# Editing a nanobody against bacterial ribosomal protein bL27

The target is bacterial large ribosomal subunit protein bL27: MAHKKTGGSTTQHKSRKGKRLGIKIPGGAPIKVGQIIVRQRGTKFHPGEGVGLGRDHTLFALKDGKVKFSQSLGKMIISIN

The starting nanobody, numbered sequentially along its chain: QVQLQESGGGLVQPGGSLRLSCAASGFTDGIASLSWVRQAPGEGREWVSSIIWDNGATYYDDSVKGRFTIARDNVKNTLYLLMDSLKSDDTAVYYCTTIAETEDGDYPEKVWGQGTQVTVSS

A model of the two together, with the target as the first chain:
Amino acid sequence: MAHKKTGGSTTQHKSRKGKRLGIKIPGGAPIKVGQIIVRQRGTKFHPGEGVGLGRDHTLFALKDGKVKFSQSLGKMIISIN
Amino acid sequence: QVQLQESGGGLVQPGGSLRLSCAASGFTDGIASLSWVRQAPGEGREWVSSIIWDNGATYYDDSVKGRFTIARDNVKNTLYLLMDSLKSDDTAVYYCTTIAETEDGDYPEKVWGQGTQVTVSS
Repeated sequence: MAHKKTGGSTTQHKSRKGKRLGIKIPGGAPIKVGQIIVRQRGTKFHPGEGVGLGRDHTLFALKDGKVKFSQSLGKMIISIN
Repeated sequence: QVQLQESGGGLVQPGGSLRLSCAASGFTDGIASLSWVRQAPGEGREWVSSIIWDNGATYYDDSVKGRFTIARDNVKNTLYLLMDSLKSDDTAVYYCTTIAETEDGDYPEKVWGQGTQVTVSS
């Protein structure tokens, strides 16, 4: 399947970029071990307790629980409670 | 910077319905998800429902599934929560919240609205 981008403004490309980077499981929602929480190009979201960081910077659950997004010193941290 | 303002709260009888709205101003690229969270007096915040920006997927807490519907209007940049079959346990302040990146896209931030009161009297 082709992923080519055609037409649209620079703003459209930024919106599509945001669609590629994003939360797959929202804060508060239940999650099971192995599920992906966030796909990202860098570590815009950081792993906290119960969350693993893949080589491609994907954040995924290391245990069952509920997803929590918290902020500390300008970092958004994702944990499983 | 994204700003959120909730409206549509009020007093209803059990079994009644309300539609909450969340107007986003300063809405820009980098919005990851939009969520409703509620807080009853003397209790912690309880996640209610979310919609994922990139694919429109919806999520609901079990306590509201089948009764509440989350929706967004991309033209108006407005998030809705349609609440049907309301119960006294649904009494709370309802907040709209989102995770948005800064203008430069460097860091995501959690943004909260001021809240709107929903009271189900019985």

All structures and outcomes here are computed predictions, and none has been confirmed by experiment.

## Trial 1: P108->D and K110->A

In the binder's CDR3, P108 rests against target K44, F45 and M76, while K110 grazes target F69 and M76. What happens when they become aspartate and alanine?

Result: Predicted affinity falls sharply, and no reliable binding arrangement emerges. A charge beside target F45 and M76 may be costly, though either edit could be responsible.

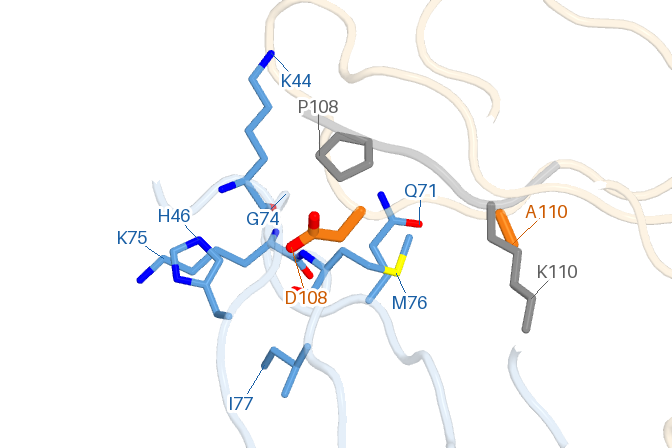
P108->D and K110->A overlaid on the earlier pose near target K44, Q71 and M76, with old side chains gray, new ones orange and target residues blue. Only one of the repeated predictions is pictured each time, with dashes for its possible hydrogen bonds; the discussion ignores those that don't recur across predictions.

## Trial 2: I99->W and P108->I

Binder I99, in CDR3, contacts target I23, F45 and F69, sharing F45 with binder P108. How do the larger tryptophan and isoleucine fare in their places?

Result: The modelled interface deteriorates badly, leaving the binder's placement uncertain. Both replacements are hydrophobic, so shape is a likelier problem than polarity.

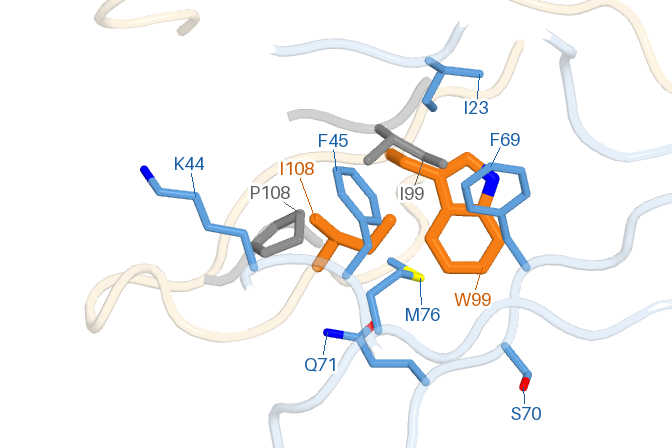
I99->W and P108->I overlaid on the earlier pose near target I23, F45, F69 and M76.

## Trial 3: A32->L and Y59->F

Binder A32, in CDR1, touches target I23. In CDR2, Y59 lies against target I25 and P26 and hydrogen-bonds to the backbone of target K24. What comes of lengthening the alanine to leucine and removing the tyrosine's hydroxyl?

Result: Predicted affinity rises greatly, and this variant becomes the current lead. L32 reaches target L21, I23 and F45, while F59 keeps target P26 but loses the hydrogen bond. Fuller coverage of a hydrophobic patch by leucine could explain the gain, although neither edit is tested alone.

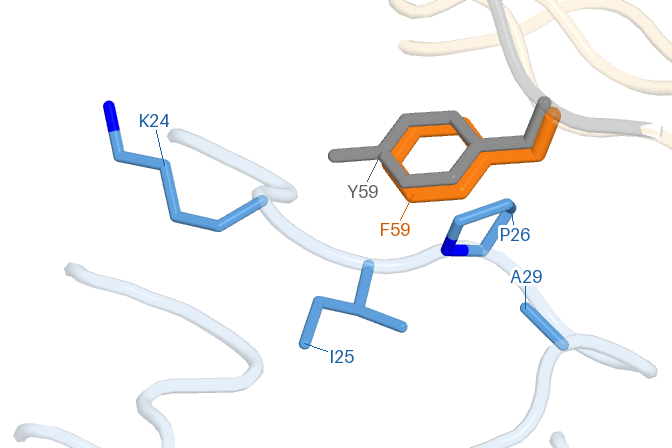
Y59->F beside target K24, I25, P26 and A29.

## Trial 4: F59->W and P108->Y

Binder F59 sits on target P26, and binder P108 on target K44, F45 and M76. What if both take larger rings, tryptophan and tyrosine?

Result: The pair is predicted to weaken binding severely. The binder cannot be placed reliably, perhaps because one or both rings crowd the interface.

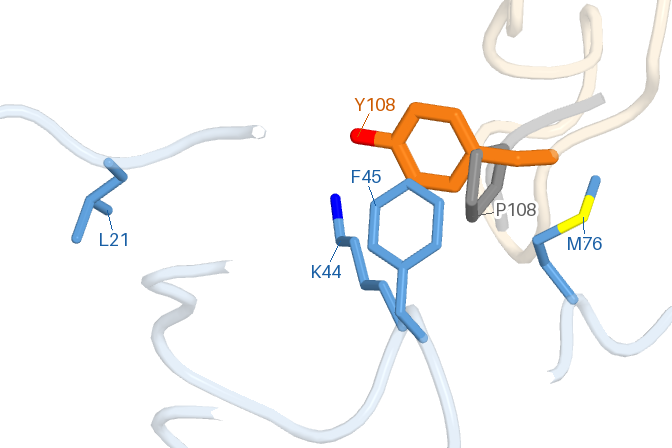
P108->Y with target L21, K44, F45 and M76.

## Trial 5: I99->T and G105->E

Within the binder's CDR3, I99 meets target I23, F45 and F69, and G105 only brushes target R16. How does the design respond to threonine and glutamate here?

Result: These edits are predicted to be very harmful, with no dependable pose. Threonine may cover the hydrophobic patch poorly, and losing glycine may restrict the loop's backbone.

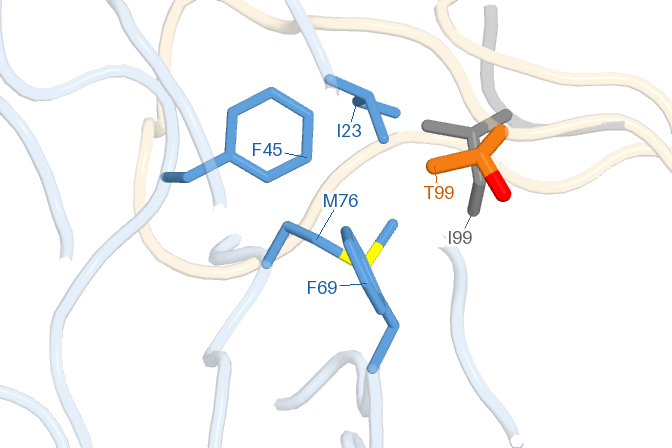
I99->T overlaid on the earlier pose near target I23, F45, F69 and M76.

## Trial 6: Y107->T and K110->I

Binder Y107, in CDR3, has no lasting target contact, and binder K110 skims target F69, Q71 and M76. What do threonine and isoleucine do in their places?

Result: Predicted affinity falls. I110 settles against target F69, S70, Q71 and M76, and T107 grazes target G74. These added contacts do not explain the decline; possibly the tyrosine helps support the loop.

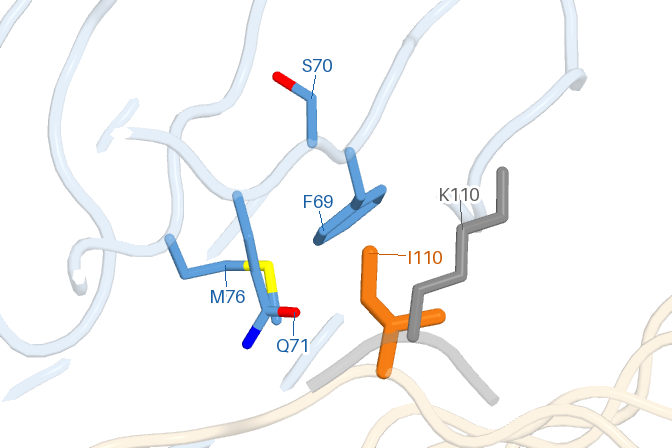
K110->I beside target F69, S70, Q71 and M76.

## Trial 7: L32->I

Binder L32 nestles against target L21, I23 and F45. What happens with its isomer, isoleucine?

Result: The modelled interface deteriorates greatly, and no convincing pose remains. Since size and hydrophobicity hardly change, branching closer to the backbone probably fits this site poorly.

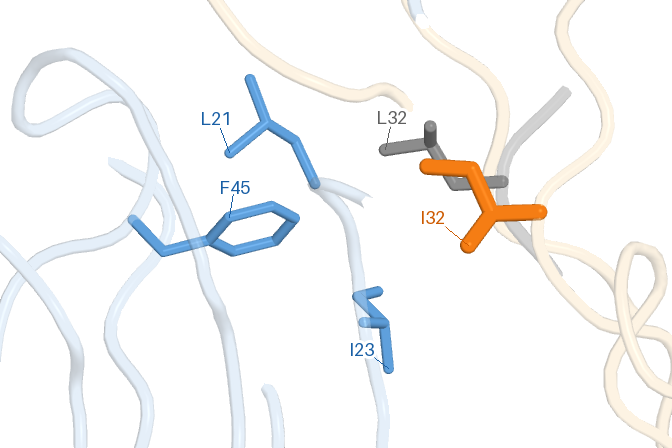
L32->I with target L21, I23 and F45.

## Trial 8: I99->W and D106->P

Binder I99 lies against target I23, F45 and F69, while D106, also in CDR3, lightly touches target K44. How do tryptophan and proline compare?

Result: Predicted affinity falls steeply, and the binder's position is unresolved. This second setback involving W99 suggests limited room, although proline could also distort the loop.

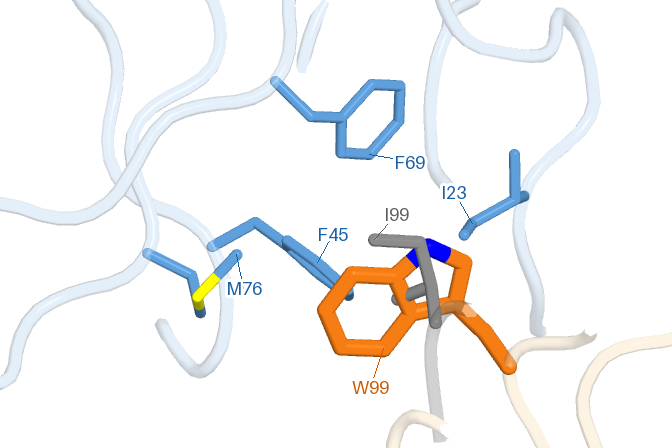
I99->W with target I23, F45, F69 and M76.

## Trial 9: I52->T and P108->T

In the binder's CDR2, I52 contacts target I23 and P26; binder P108 meets target K44, F45 and M76. What if both become threonine?

Result: The combination is predicted to be very harmful. The binder adopts a different pose, with T52 against target L62 and T108 just reaching target G34. Reduced hydrophobic contact at either position may disfavor the original site.

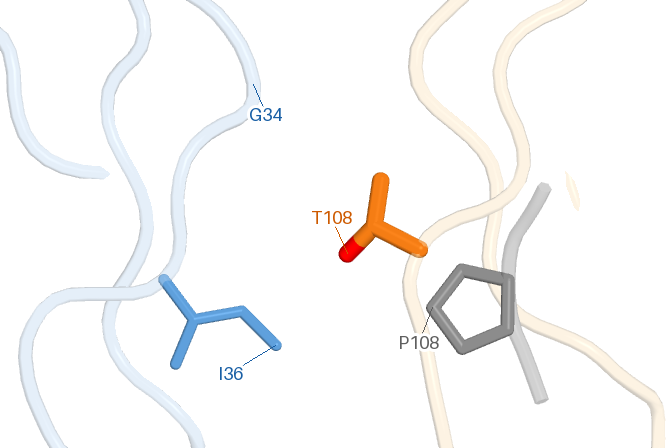
P108->T near target G34 and I36, with the old binder overlaid on the new pose.

## Trial 10: F59->L and E101->M

Binder F59 rests on target P26, and E101, in CDR3, on target L21. What follows from substituting leucine and methionine?

Result: Together they are predicted to weaken binding greatly. Yet L59 retains target P26, M101 contacts target L21 and K44, and binder D54 gains a salt bridge to target K24. The contacts leave the drop unexplained, though losing the aromatic ring may matter.

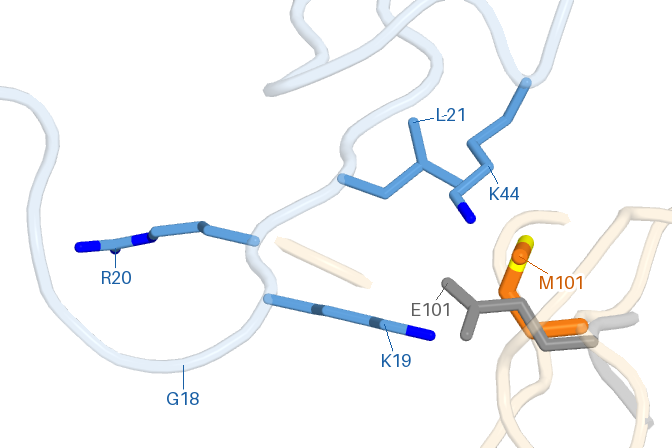
E101->M near target R20, L21 and K44.

## Trial 11: E109->I

Binder E109, in CDR3, makes only glancing contact with target Q71 and M76. What is the effect of exchanging its charged side chain for isoleucine?

Result: The modelled interface improves, and the edit joins the current lead. I109 touches the same residues just as lightly, so contacts offer no clear explanation. An uncharged side chain may suit this edge of the interface or steady the loop.

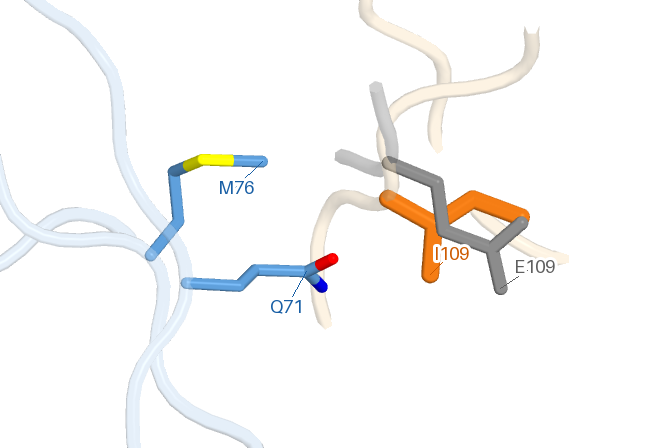
E109->I beside target Q71 and M76.

## Trial 12: F59->V

In the current lead, binder F59 covers target I25 and P26. How does valine fare there?

Result: Predicted affinity falls a long way. V59 keeps only target P26, and the pose shifts. Taken with the earlier leucine variant, this suggests that a flat ring suits this surface better than a smaller, branched side chain.

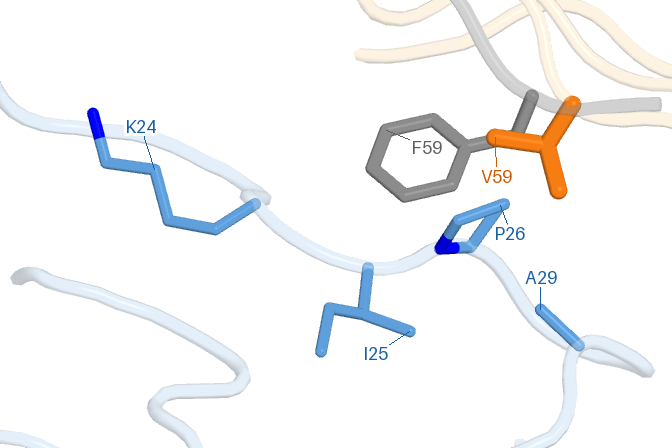
F59->V near target K24, I25, P26 and A29.

## Trial 13: E101->R

Binder E101 leans on target L21. What happens when arginine reverses its charge?

Result: Predicted affinity is essentially unchanged, and the current lead stays. R101 lies near the like charge of target R20, and binder G105 loses its backbone hydrogen bond to target K44. Flexible side chains and nearby solvent may soften the repulsion.

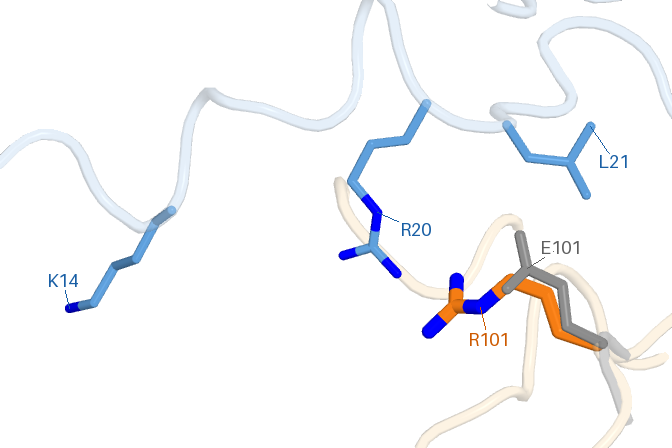
E101->R with target K14, R20 and L21.

## Trial 14: I52->T

Binder I52 touches target I23 and P26. What does threonine do here as the only edit?

Result: It is predicted to be harmless, but brings no gain and is not kept. T52 contacts target I23 and K24, binder D54 forms a salt bridge with target K24, and binder F59 reaches target A29. These gains may offset losses, including the hydrogen bond from binder G105 to target K44. This tolerance points to P108->T as the likelier problem in trial 9.

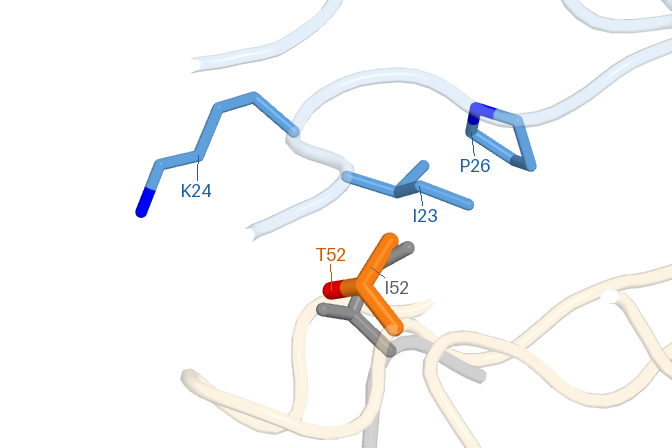
I52->T beside target I23, K24 and P26.

## Trial 15: I52->F and I99->L

Binder I52 meets target I23 and P26, while binder I99 now contacts target I23, F45, F69 and M76. What if they become phenylalanine and leucine?

Result: The modelled interface deteriorates severely, with no trustworthy placement of the binder. The ring may be too bulky, or leucine's branching may fit poorly; this trial cannot separate the two.

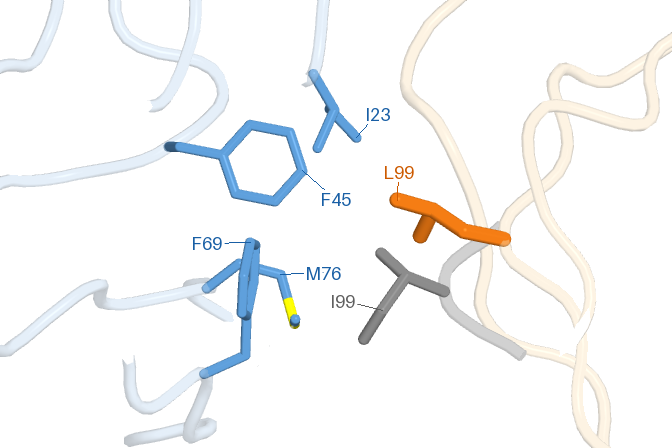
I99->L with target I23, F45, F69 and M76.

## Trial 16: L34->M and A57->I

Neither L34 in the binder's CDR1 nor A57 in its CDR2 touches the target consistently. What comes of changing them to methionine and isoleucine?

Result: The pair is predicted to strengthen binding, and both edits enter the current lead. Neither new residue makes steady target contact, but the backbone hydrogen bond to target K44 passes from binder G105 to D106. Either edit may act indirectly by adjusting the loops.

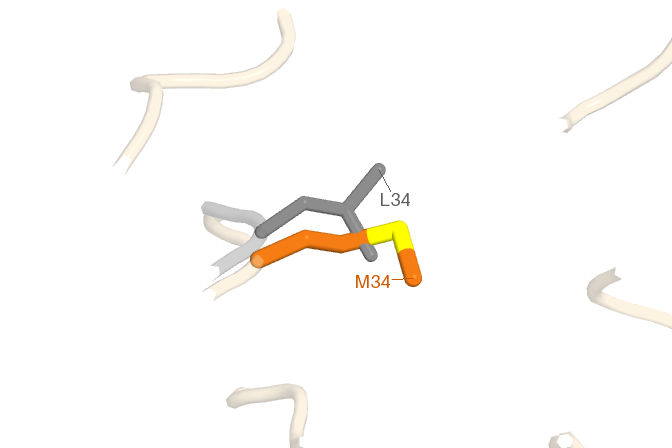
L34->M, with no target residue close enough to be drawn.

## What does this target want from a binder?

The best design overall carries A32->L, L34->M, A57->I, Y59->F and E109->I, and its modelled interface is far better than that of the start.

Its sequence: QVQLQESGGGLVQPGGSLRLSCAASGFTDGILSMSWVRQAPGEGREWVSSIIWDNGITFYDDSVKGRFTIARDNVKNTLYLLMDSLKSDDTAVYYCTTIAETEDGDYPIKVWGQGTQVTVSS

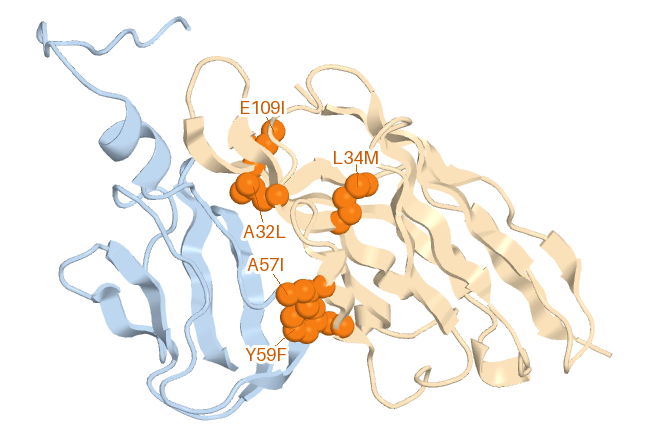
The whole final complex, with the target pale blue, the binder pale orange and side chains that differ from the start as orange spheres.

The predictions favor closely fitted hydrophobic side chains over target L21, I23, F45, F69 and M76. On the binder, that means leucine at 32, where even isoleucine fares badly, along with isoleucine at 99 and proline at 108. Every replacement at 99 or 108 accompanies a large predicted loss, though always alongside another edit.

Around target I25 and P26, the predictions favor a phenyl ring at binder position 59, while position 52 accepts isoleucine or threonine. Binder S50 also contacts target P26, and framework W47 lies against target G28 and A29 and hydrogen-bonds to the backbone of target G27; neither binder residue is varied.

Outside these patches, the predictions favor binder I109 and the M34 and I57 pair. Charge pairing seems secondary: binder E101 forms a salt bridge with target R20 in the final design, yet arginine is tolerated there in an earlier one. The changes they discourage are smaller aliphatic residues at binder position 59 and, more tentatively, added bulk or polarity at 99 and 108.